A phenylalanine stands out among the aliphatic and polar side chains of this site, on a helix near one of the target's strands. The target is a bacterial ferrous iron transporter FeoA-like domain-containing protein, and the binder is a 94-residue minibinder. Every structure and verdict here comes from computational prediction, with no affinity measured.

Target sequence: MPLTMAGIGTEMQIKKINGRDETKRFLENLGFIIGGEIMVVSTINGNLIVKVKDSRVAVSKEMAMKIIV

Starting binder: GLSDALDIVKELFDAIKEEFAGDVGPEIIIYDPDGDAYSFELYFDENIIAMKARDLYDPDPDDVDYFIYNKETDKLEKITEEEYNEYKEEIENQ

This is the structural model for those sequences.
């Protein structure tokens, strides 16, 4: 399911990242990797703050829709 | 564009303060509605957020812009690197 549909506080694994190769590469450098853990910690208007590895990162709803968990 | 990404940062301002409390210089990625991606390095206090913005699809990694948002006045301004570094130092020394 898209990350935008994940429950707050639920730790999940990234299954796939859709979109342009450039976007995937930048996300991978921040720790958004296939099989990596991700958790939604806050949401406002579909925009998310997520925890990935030991970092908290904000993503737009459009990017979150491309992250499949 | 950058304008849309800045609007998203403004919407997230209170959540950023809460989630990044105690962090120094957190980084946020915003993928805007037009499909552009921006990285923002942030330094903030109660009412101010200083931002270093980089277009992730720009091949020049040194092409950055600096902004400050004041929530009390709802004023977003482009600032110089020197002005940004002054805010960064103030926050780092707290």
């Amino acid at each position: 399911m898209p990350l935008t549909m994940a429950g707050i506080g639920t730790e999940m694994q990234i299954k796939k990242i859709n979109g342009r190769d450039e976007t995937k590469r930048f996300l991978e450098n921040l720790g958004f990797i296939i099989g990596g853990e991700i958790m939604v910690v806050s949401t406002i208007n579909g925009n998310l703050i997520v925890k990935v590895k030991d970092s908290r990162v904000a993503v737009s709803k459009e990017m979150a829709m491309k992250i499949i968990v | 564009g950058l304008s849309d990404a800045l609007d998203i940062v403004k919407e997230l301002f209170d959540a950023i303060k809460e989630e990044f409390a105690g962090d120094v210089g957190p980084e946020i990625i915003i993928y805007d509605p037009d499909g552009d991606a921006y990285s923002f390095e942030l330094y903030f206090d109660e009412n101010i957020i200083a931002m270093k913005a980089r277009d992730l699809y720009d091949p020049d990694p040194d092409d950055v812009d600096y902004f400050i948002y004041n929530k009390e006045t709802d004023k977003l301004e482009k600032i110089t690197e020197e002005e940004y570094n002054e805010y960064k130092e103030e926050i780092e020394n707290q």

The binder starts with its first helix against target I44, N47 and I49, its first strand paired with the target backbone at A58, and a loop over target F26. Each step is compared with the baseline, the best design so far, and edits carry forward only when they improve on it.

## Step 1: position 28

The edit is I to L at position 28, in the binder's first strand, where isoleucine rests on target A58. The variant is predicted to bind better and becomes the baseline. Leucine keeps that contact and adds target V57, perhaps because branching farther from the backbone suits this surface.

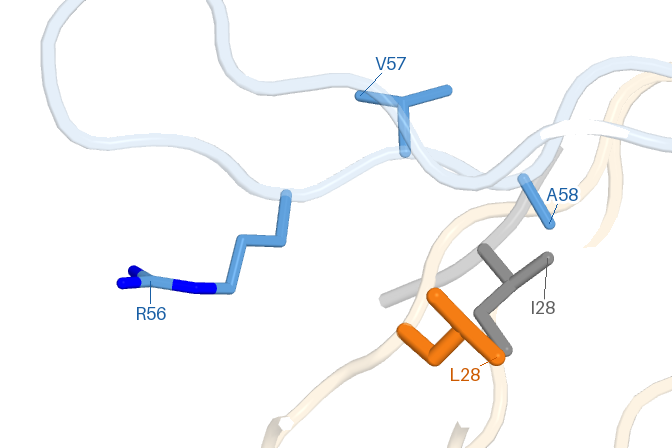
I to L at position 28, with the old side chain gray, the new one orange, and target R56, V57 and A58 blue. These views use one predicted model apiece and draw its polar contacts as dashes; the text counts only contacts that most of the models share.

## Step 2: position 12

L to H at position 12 replaces a first-helix leucine touching target I44, N47 and I49. Predicted binding is worse. Histidine keeps those neighbors, reaches target T43 and hydrogen-bonds to S42, while binder L28 leaves target A58. A polar ring probably suits the target's isoleucines less well than leucine does.

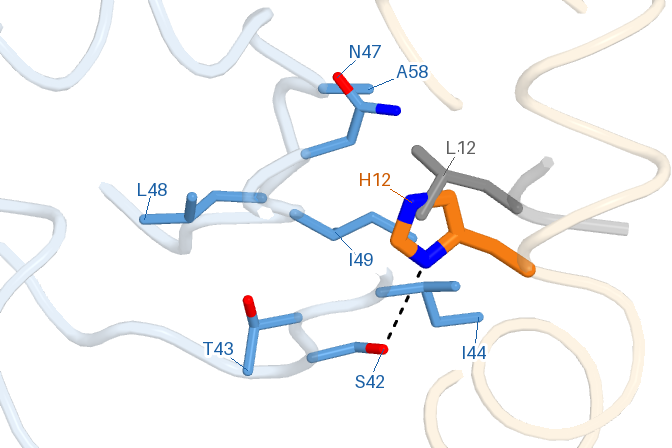
L to H at position 12, among target S42, I44, N47 and I49.

## Step 3: positions 27 and 28

This step combines E to D at position 27 with L to V at position 28. In the first strand, E27 grazes target R56, and L28 meets target V57 and A58. The pair is predicted to bind worse. The pose shifts, aspartate makes only glancing contacts, and valine retains just A58. Shorter reach at 28 may matter, but neither edit is isolated.

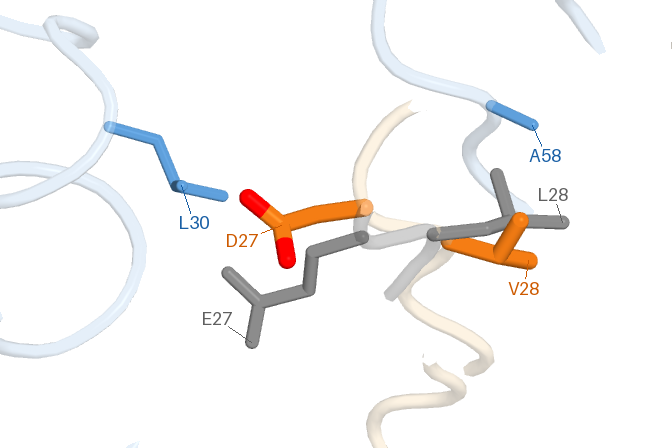
E to D at position 27 and L to V at position 28 near target L30 and A58, with the old binder laid onto the new pose.

## Step 4: position 28

L to E at position 28 puts an acid where leucine covers target V57 and A58. This design is predicted to bind worse. In a shifted pose, glutamate touches only A58, and binder E11 loses its hydrogen bond to target N47. Charge is likely a poor match for this nonpolar patch.

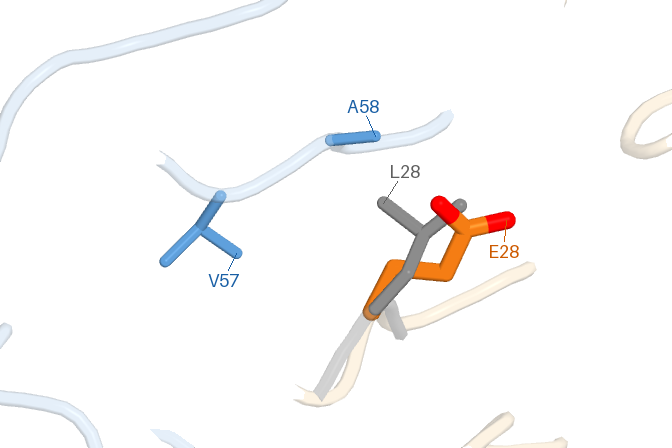
L to E at position 28, beside target V57 and A58.

## Step 5: positions 8 and 12

The first helix takes I to F at position 8 and L to K at position 12. I8 contacts target S60, and L12 lies against target I44, N47 and I49. The result is predicted to bind far worse. No reliable pose emerges, so contacts cannot explain it. Bulk at 8, charge at 12, or both could be responsible.

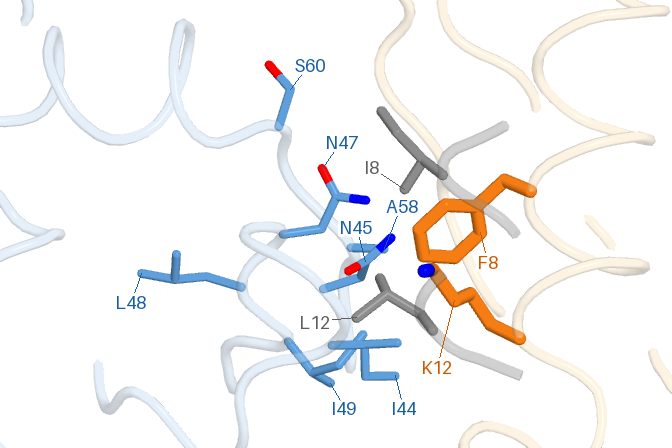
I to F at position 8 and L to K at position 12, with target I44, N47, I49 and S60.

## Step 6: position 20

F to R at position 20 swaps the first-helix ring that leans on target R56. The variant is predicted to bind worse. The new arginine finds no lasting partner, and binder L28 and I29 lose target V57. Plausibly, a ring can lie along R56 where another positive charge is repelled.

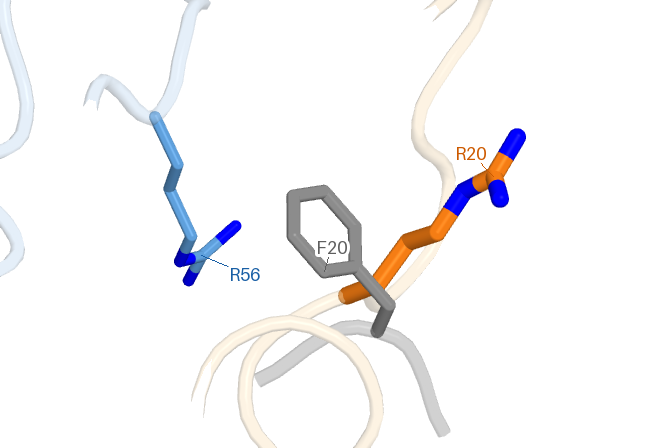
F to R at position 20, next to target R56.

## Step 7: positions 8 and 20

I to V at position 8 comes with F to I at position 20. The old residues touch target S60 and R56, respectively. Predicted binding is far worse, and the binder cannot be placed with confidence. Both side chains shrink, which may undermine the helix's packing, though their effects cannot be separated.

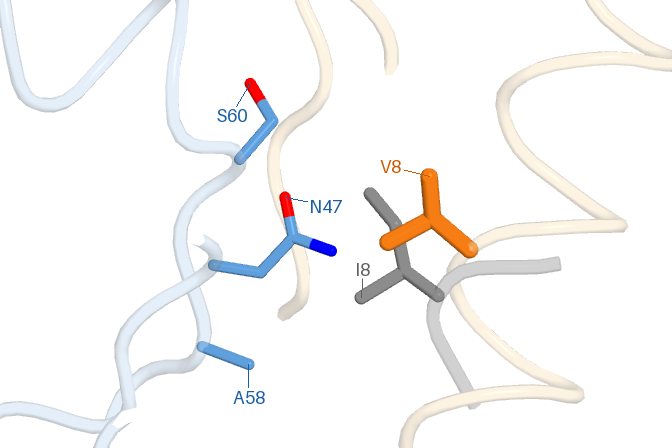
I to V at position 8, with target N47, A58 and S60.

## Step 8: position 33

P to K at position 33 alters a loop proline lying against target S60 and E62. The design is predicted to bind about as well as the baseline, so proline stays. Lysine touches E62 and makes a backbone hydrogen bond to S60. No salt bridge appears, despite the opposite charges.

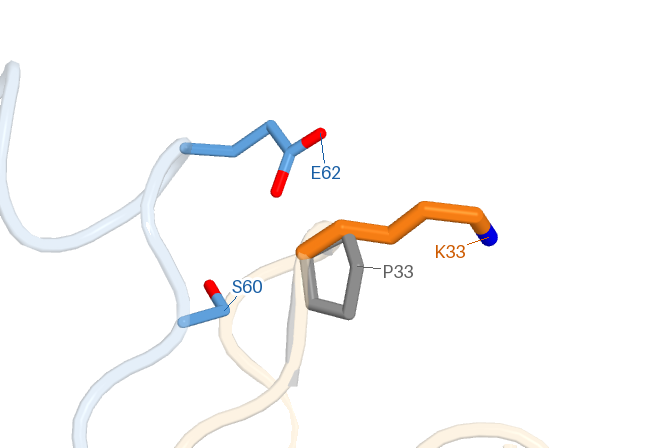
P to K at position 33, beside target S60 and E62.

## Step 9: positions 28 and 33

Here L to Y at position 28 joins P to S at position 33. Leucine contacts target V57 and A58, and proline contacts target S60 and E62. Predicted binding is essentially unchanged, and neither edit is kept. The pose moves: tyrosine meets target F26 and L30 and pairs its backbone with A58, while serine hydrogen-bonds to E62. Contacts lost by binder I8, E11 and E19 may offset these gains.

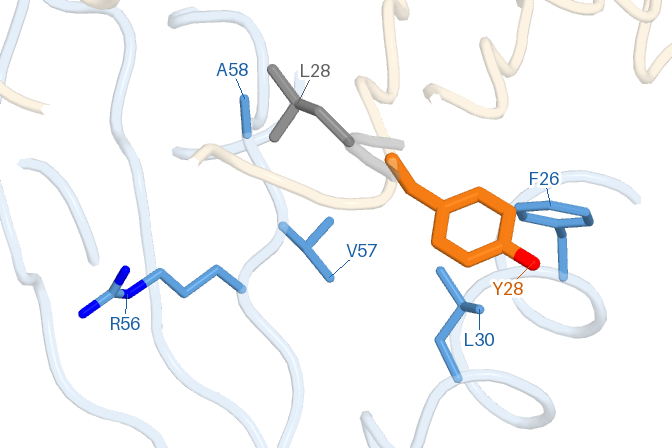
L to Y at position 28, among target F26, L30, V57 and A58.

## Step 10: position 33

P to Y at position 33 places an aromatic ring where proline meets target S60 and E62. This variant is predicted to bind worse. Tyrosine keeps only E62, and binder I8, E19 and L28 also lose contacts. Since flexible lysine is tolerated, the broad, rigid ring may be what unsettles the fit.

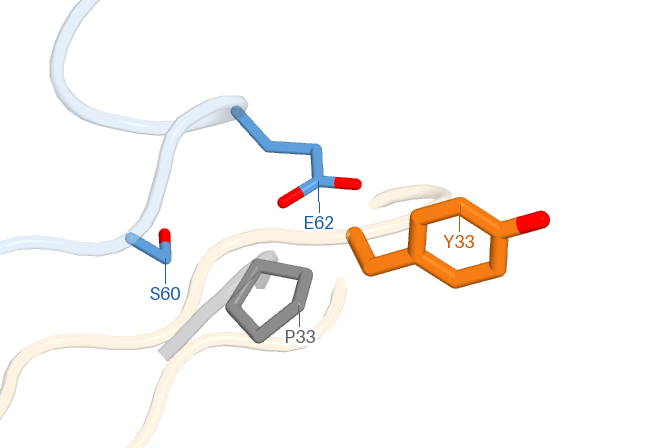
P to Y at position 33, with target S60 and E62.

## Step 11: positions 32 and 35

The edits are D to L at position 32 and G to L at position 35, flanking the turn between the first two strands. The old residues make backbone hydrogen bonds to target S60 and T23, respectively. The pair is predicted to bind worse. Both bonds disappear, with L32 only brushing target S60 and M63 and L35 resting on target E22. Aspartate and glycine often favor turns, so either replacement could distort this one.

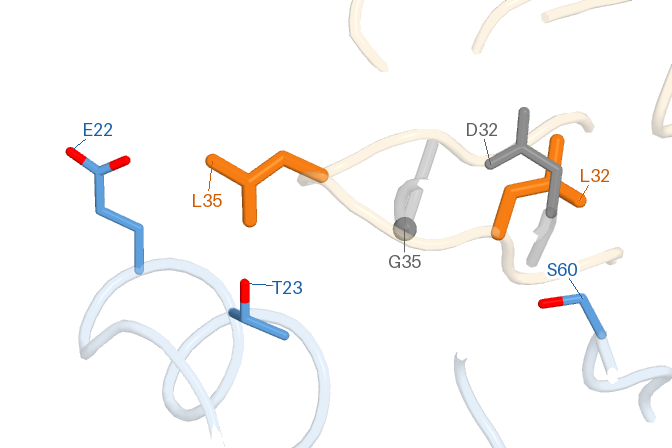
D to L at position 32 and G to L at position 35 near target E22, T23 and S60, with the old binder laid onto the new pose.

## Step 12: positions 23 and 30

D to E at position 23 accompanies I to V at position 30. Loop residue D23 has no consistent target partner, and strand residue I30 sits on target A58. The design is predicted to bind better, and both edits enter the baseline. Glutamate forms a salt bridge with target R56, while valine keeps A58. Longer reach at 23 or a trimmer fit at 30 could explain the gain.

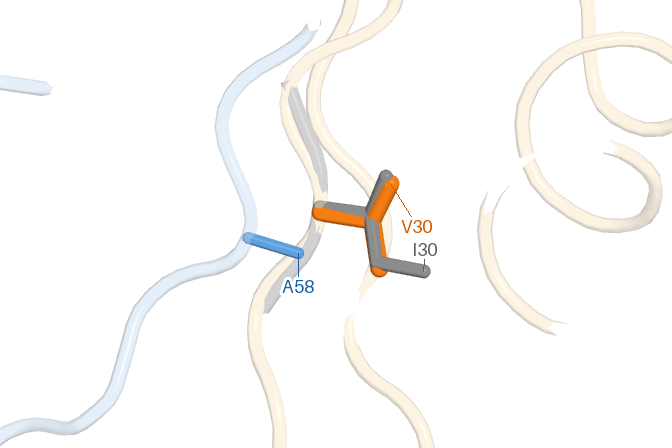
I to V at position 30, against target A58.

## Step 13: position 23

E to Q at position 23 neutralizes the side chain paired with target R56. Predicted binding stays about level, and glutamate remains in the baseline. Glutamine makes no persistent contact, which suggests that the salt bridge alone does not account for the previous gain.

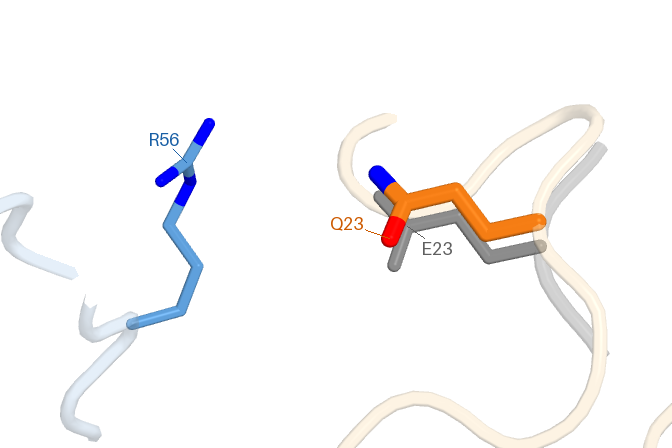
E to Q at position 23, near target R56.

## Step 14: position 33

P to E at position 33 brings an acid to proline's place against target S60 and E62. The variant is predicted to bind about equally well and is not kept. Like lysine, glutamate touches E62 and makes a backbone hydrogen bond to S60, although binder Y31 loses some contacts. Charge seems to matter little here.

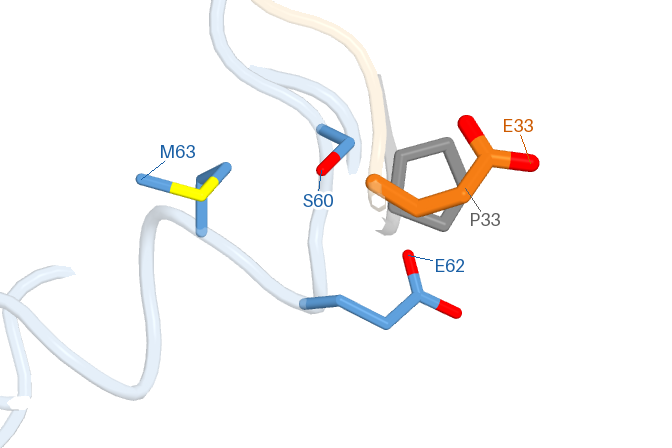
P to E at position 33, with target S60, E62 and M63.

## Step 15: position 32

D to Y at position 32 changes the end of the first strand, where aspartate makes a backbone hydrogen bond to target S60. The prediction is for worse binding. Tyrosine has no stable contact, and neighboring binder Y31 also loses its bonds to S60. Aspartate may help hold the local backbone in shape.

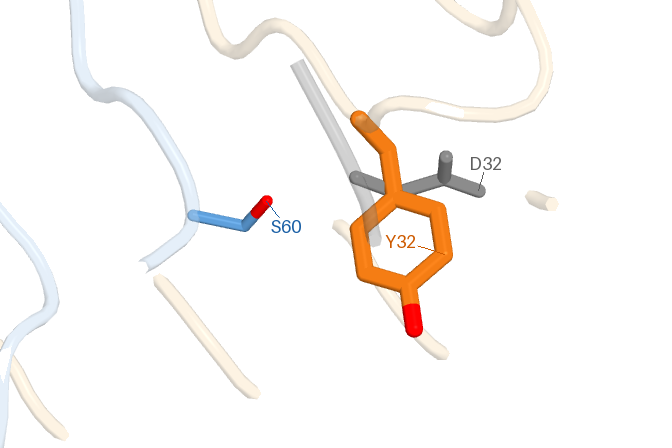
D to Y at position 32, near target S60.

## Step 16: position 31

The edit is Y to I at position 31, in the first strand. Tyrosine touches target T23, F26, L27, L30 and V57, hydrogen-bonds to the L27 backbone, and pairs its own backbone with A58 and S60. The variant is predicted to bind far better and becomes the baseline. Isoleucine preserves the pairing and nestles among target F26, L27, V57 and M63, while binder A37 gains target F26. A compact, strand-favoring side chain probably suits this nonpolar pocket better than a long ring with a hydroxyl.

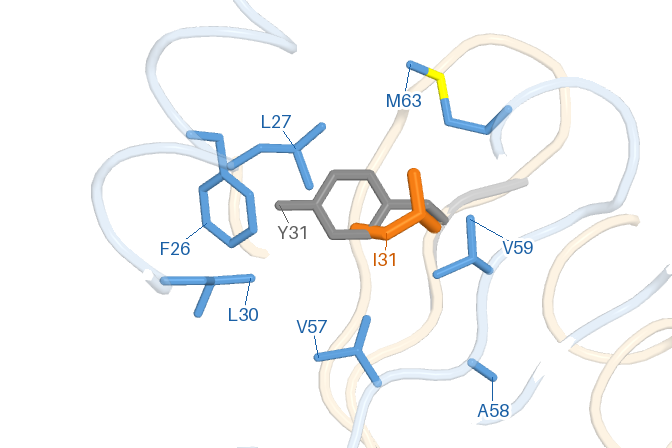
Y to I at position 31, among target F26, L27, L30, V57 and M63.

## Step 17: positions 20 and 23

F to Q at position 20 and E to K at position 23 replace a ring and an acid that both engage target R56. Together they give a design predicted to bind worse. Glutamine holds no contact, lysine puts positive charge near R56, and binder I29 loses its backbone bond to that arginine. Lost packing and repulsion are both plausible causes.

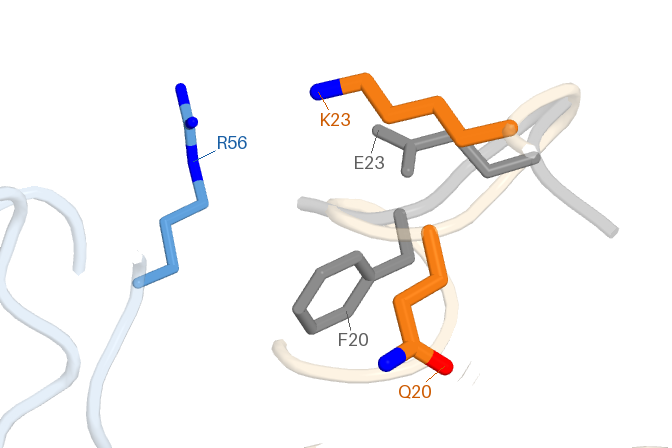
F to Q at position 20 and E to K at position 23, around target R56.

## Step 18: position 8

I to S at position 8 shortens the helix side chain touching target S60. Predicted binding is worse. Serine has no regular partner, and binder I31 loses a backbone hydrogen bond to S60. Isoleucine's nonpolar bulk may support this end of the strand pairing.

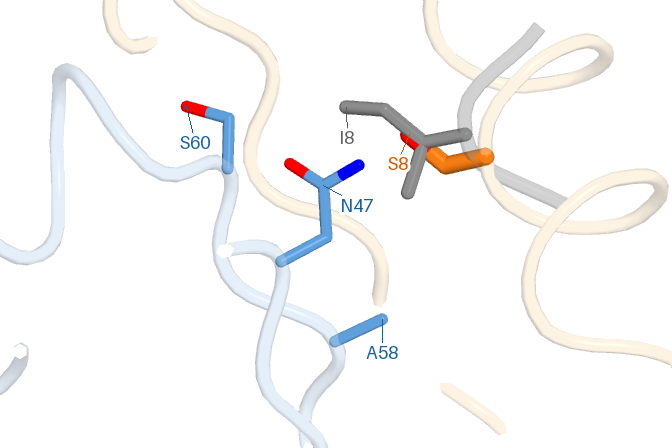
I to S at position 8, with target N47, A58 and S60.

## Step 19: position 15

A to V at position 15 enlarges a first-helix residue that just skims target S42, I44 and I49. The variant is predicted to bind worse. Valine sits against those residues, but binder I29 loses its backbone bond to target R56. The extra bulk may wedge the neighboring strands apart.

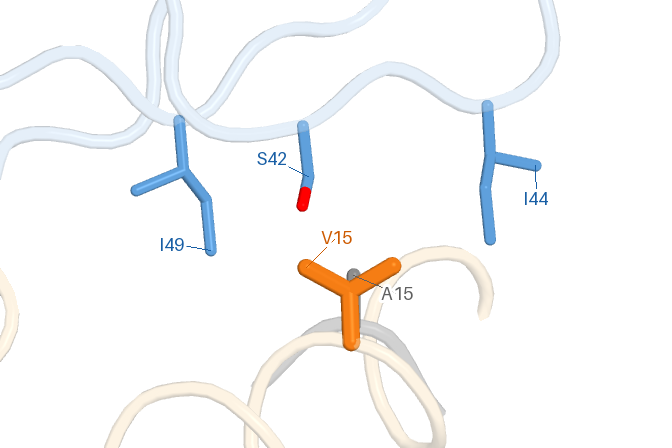
A to V at position 15, facing target S42, I44 and I49.

## The resulting design

The best design is the baseline from step 16, predicted to bind far better than the start, with a confidently modelled interface. It carries D to E at position 23, I to L at position 28, I to V at position 30 and Y to I at position 31.

Final binder: GLSDALDIVKELFDAIKEEFAGEVGPELIVIDPDGDAYSFELYFDENIIAMKARDLYDPDPDDVDYFIYNKETDKLEKITEEEYNEYKEEIENQ

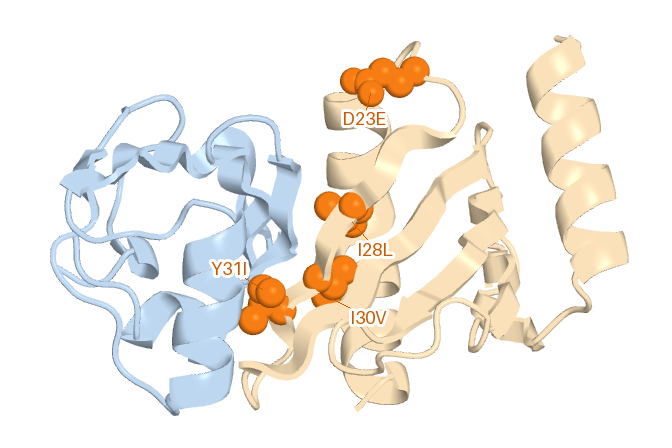
The whole final complex, with the target pale blue, the binder pale orange, and side chains that differ from the start as orange spheres.

## What this target wants

The predictions favor a binder strand whose backbone, at positions 29 and 31, pairs with target R56, A58 and S60. The clearest side-chain gain comes from isoleucine at 31, in the pocket of target F26, L27, V57 and M63. Leucine at 28 covers target V57 and A58 and is preferred to isoleucine or glutamate.

On the binder's first helix, the predictions favor nonpolar I8 and L12, a small alanine at 15, and phenylalanine at 20 against target R56. Glutamate and glutamine serve about equally at 23. Around the turn, they favor keeping binder D32 and, less certainly, G35, while position 33 accepts either charge.

They disfavor polar replacements at 8 or 12, added bulk at 15, positive charge near target R56, and tyrosine at 32 or 33. Extra contacts alone do not ensure better predicted binding, especially when backbone pairing is lost.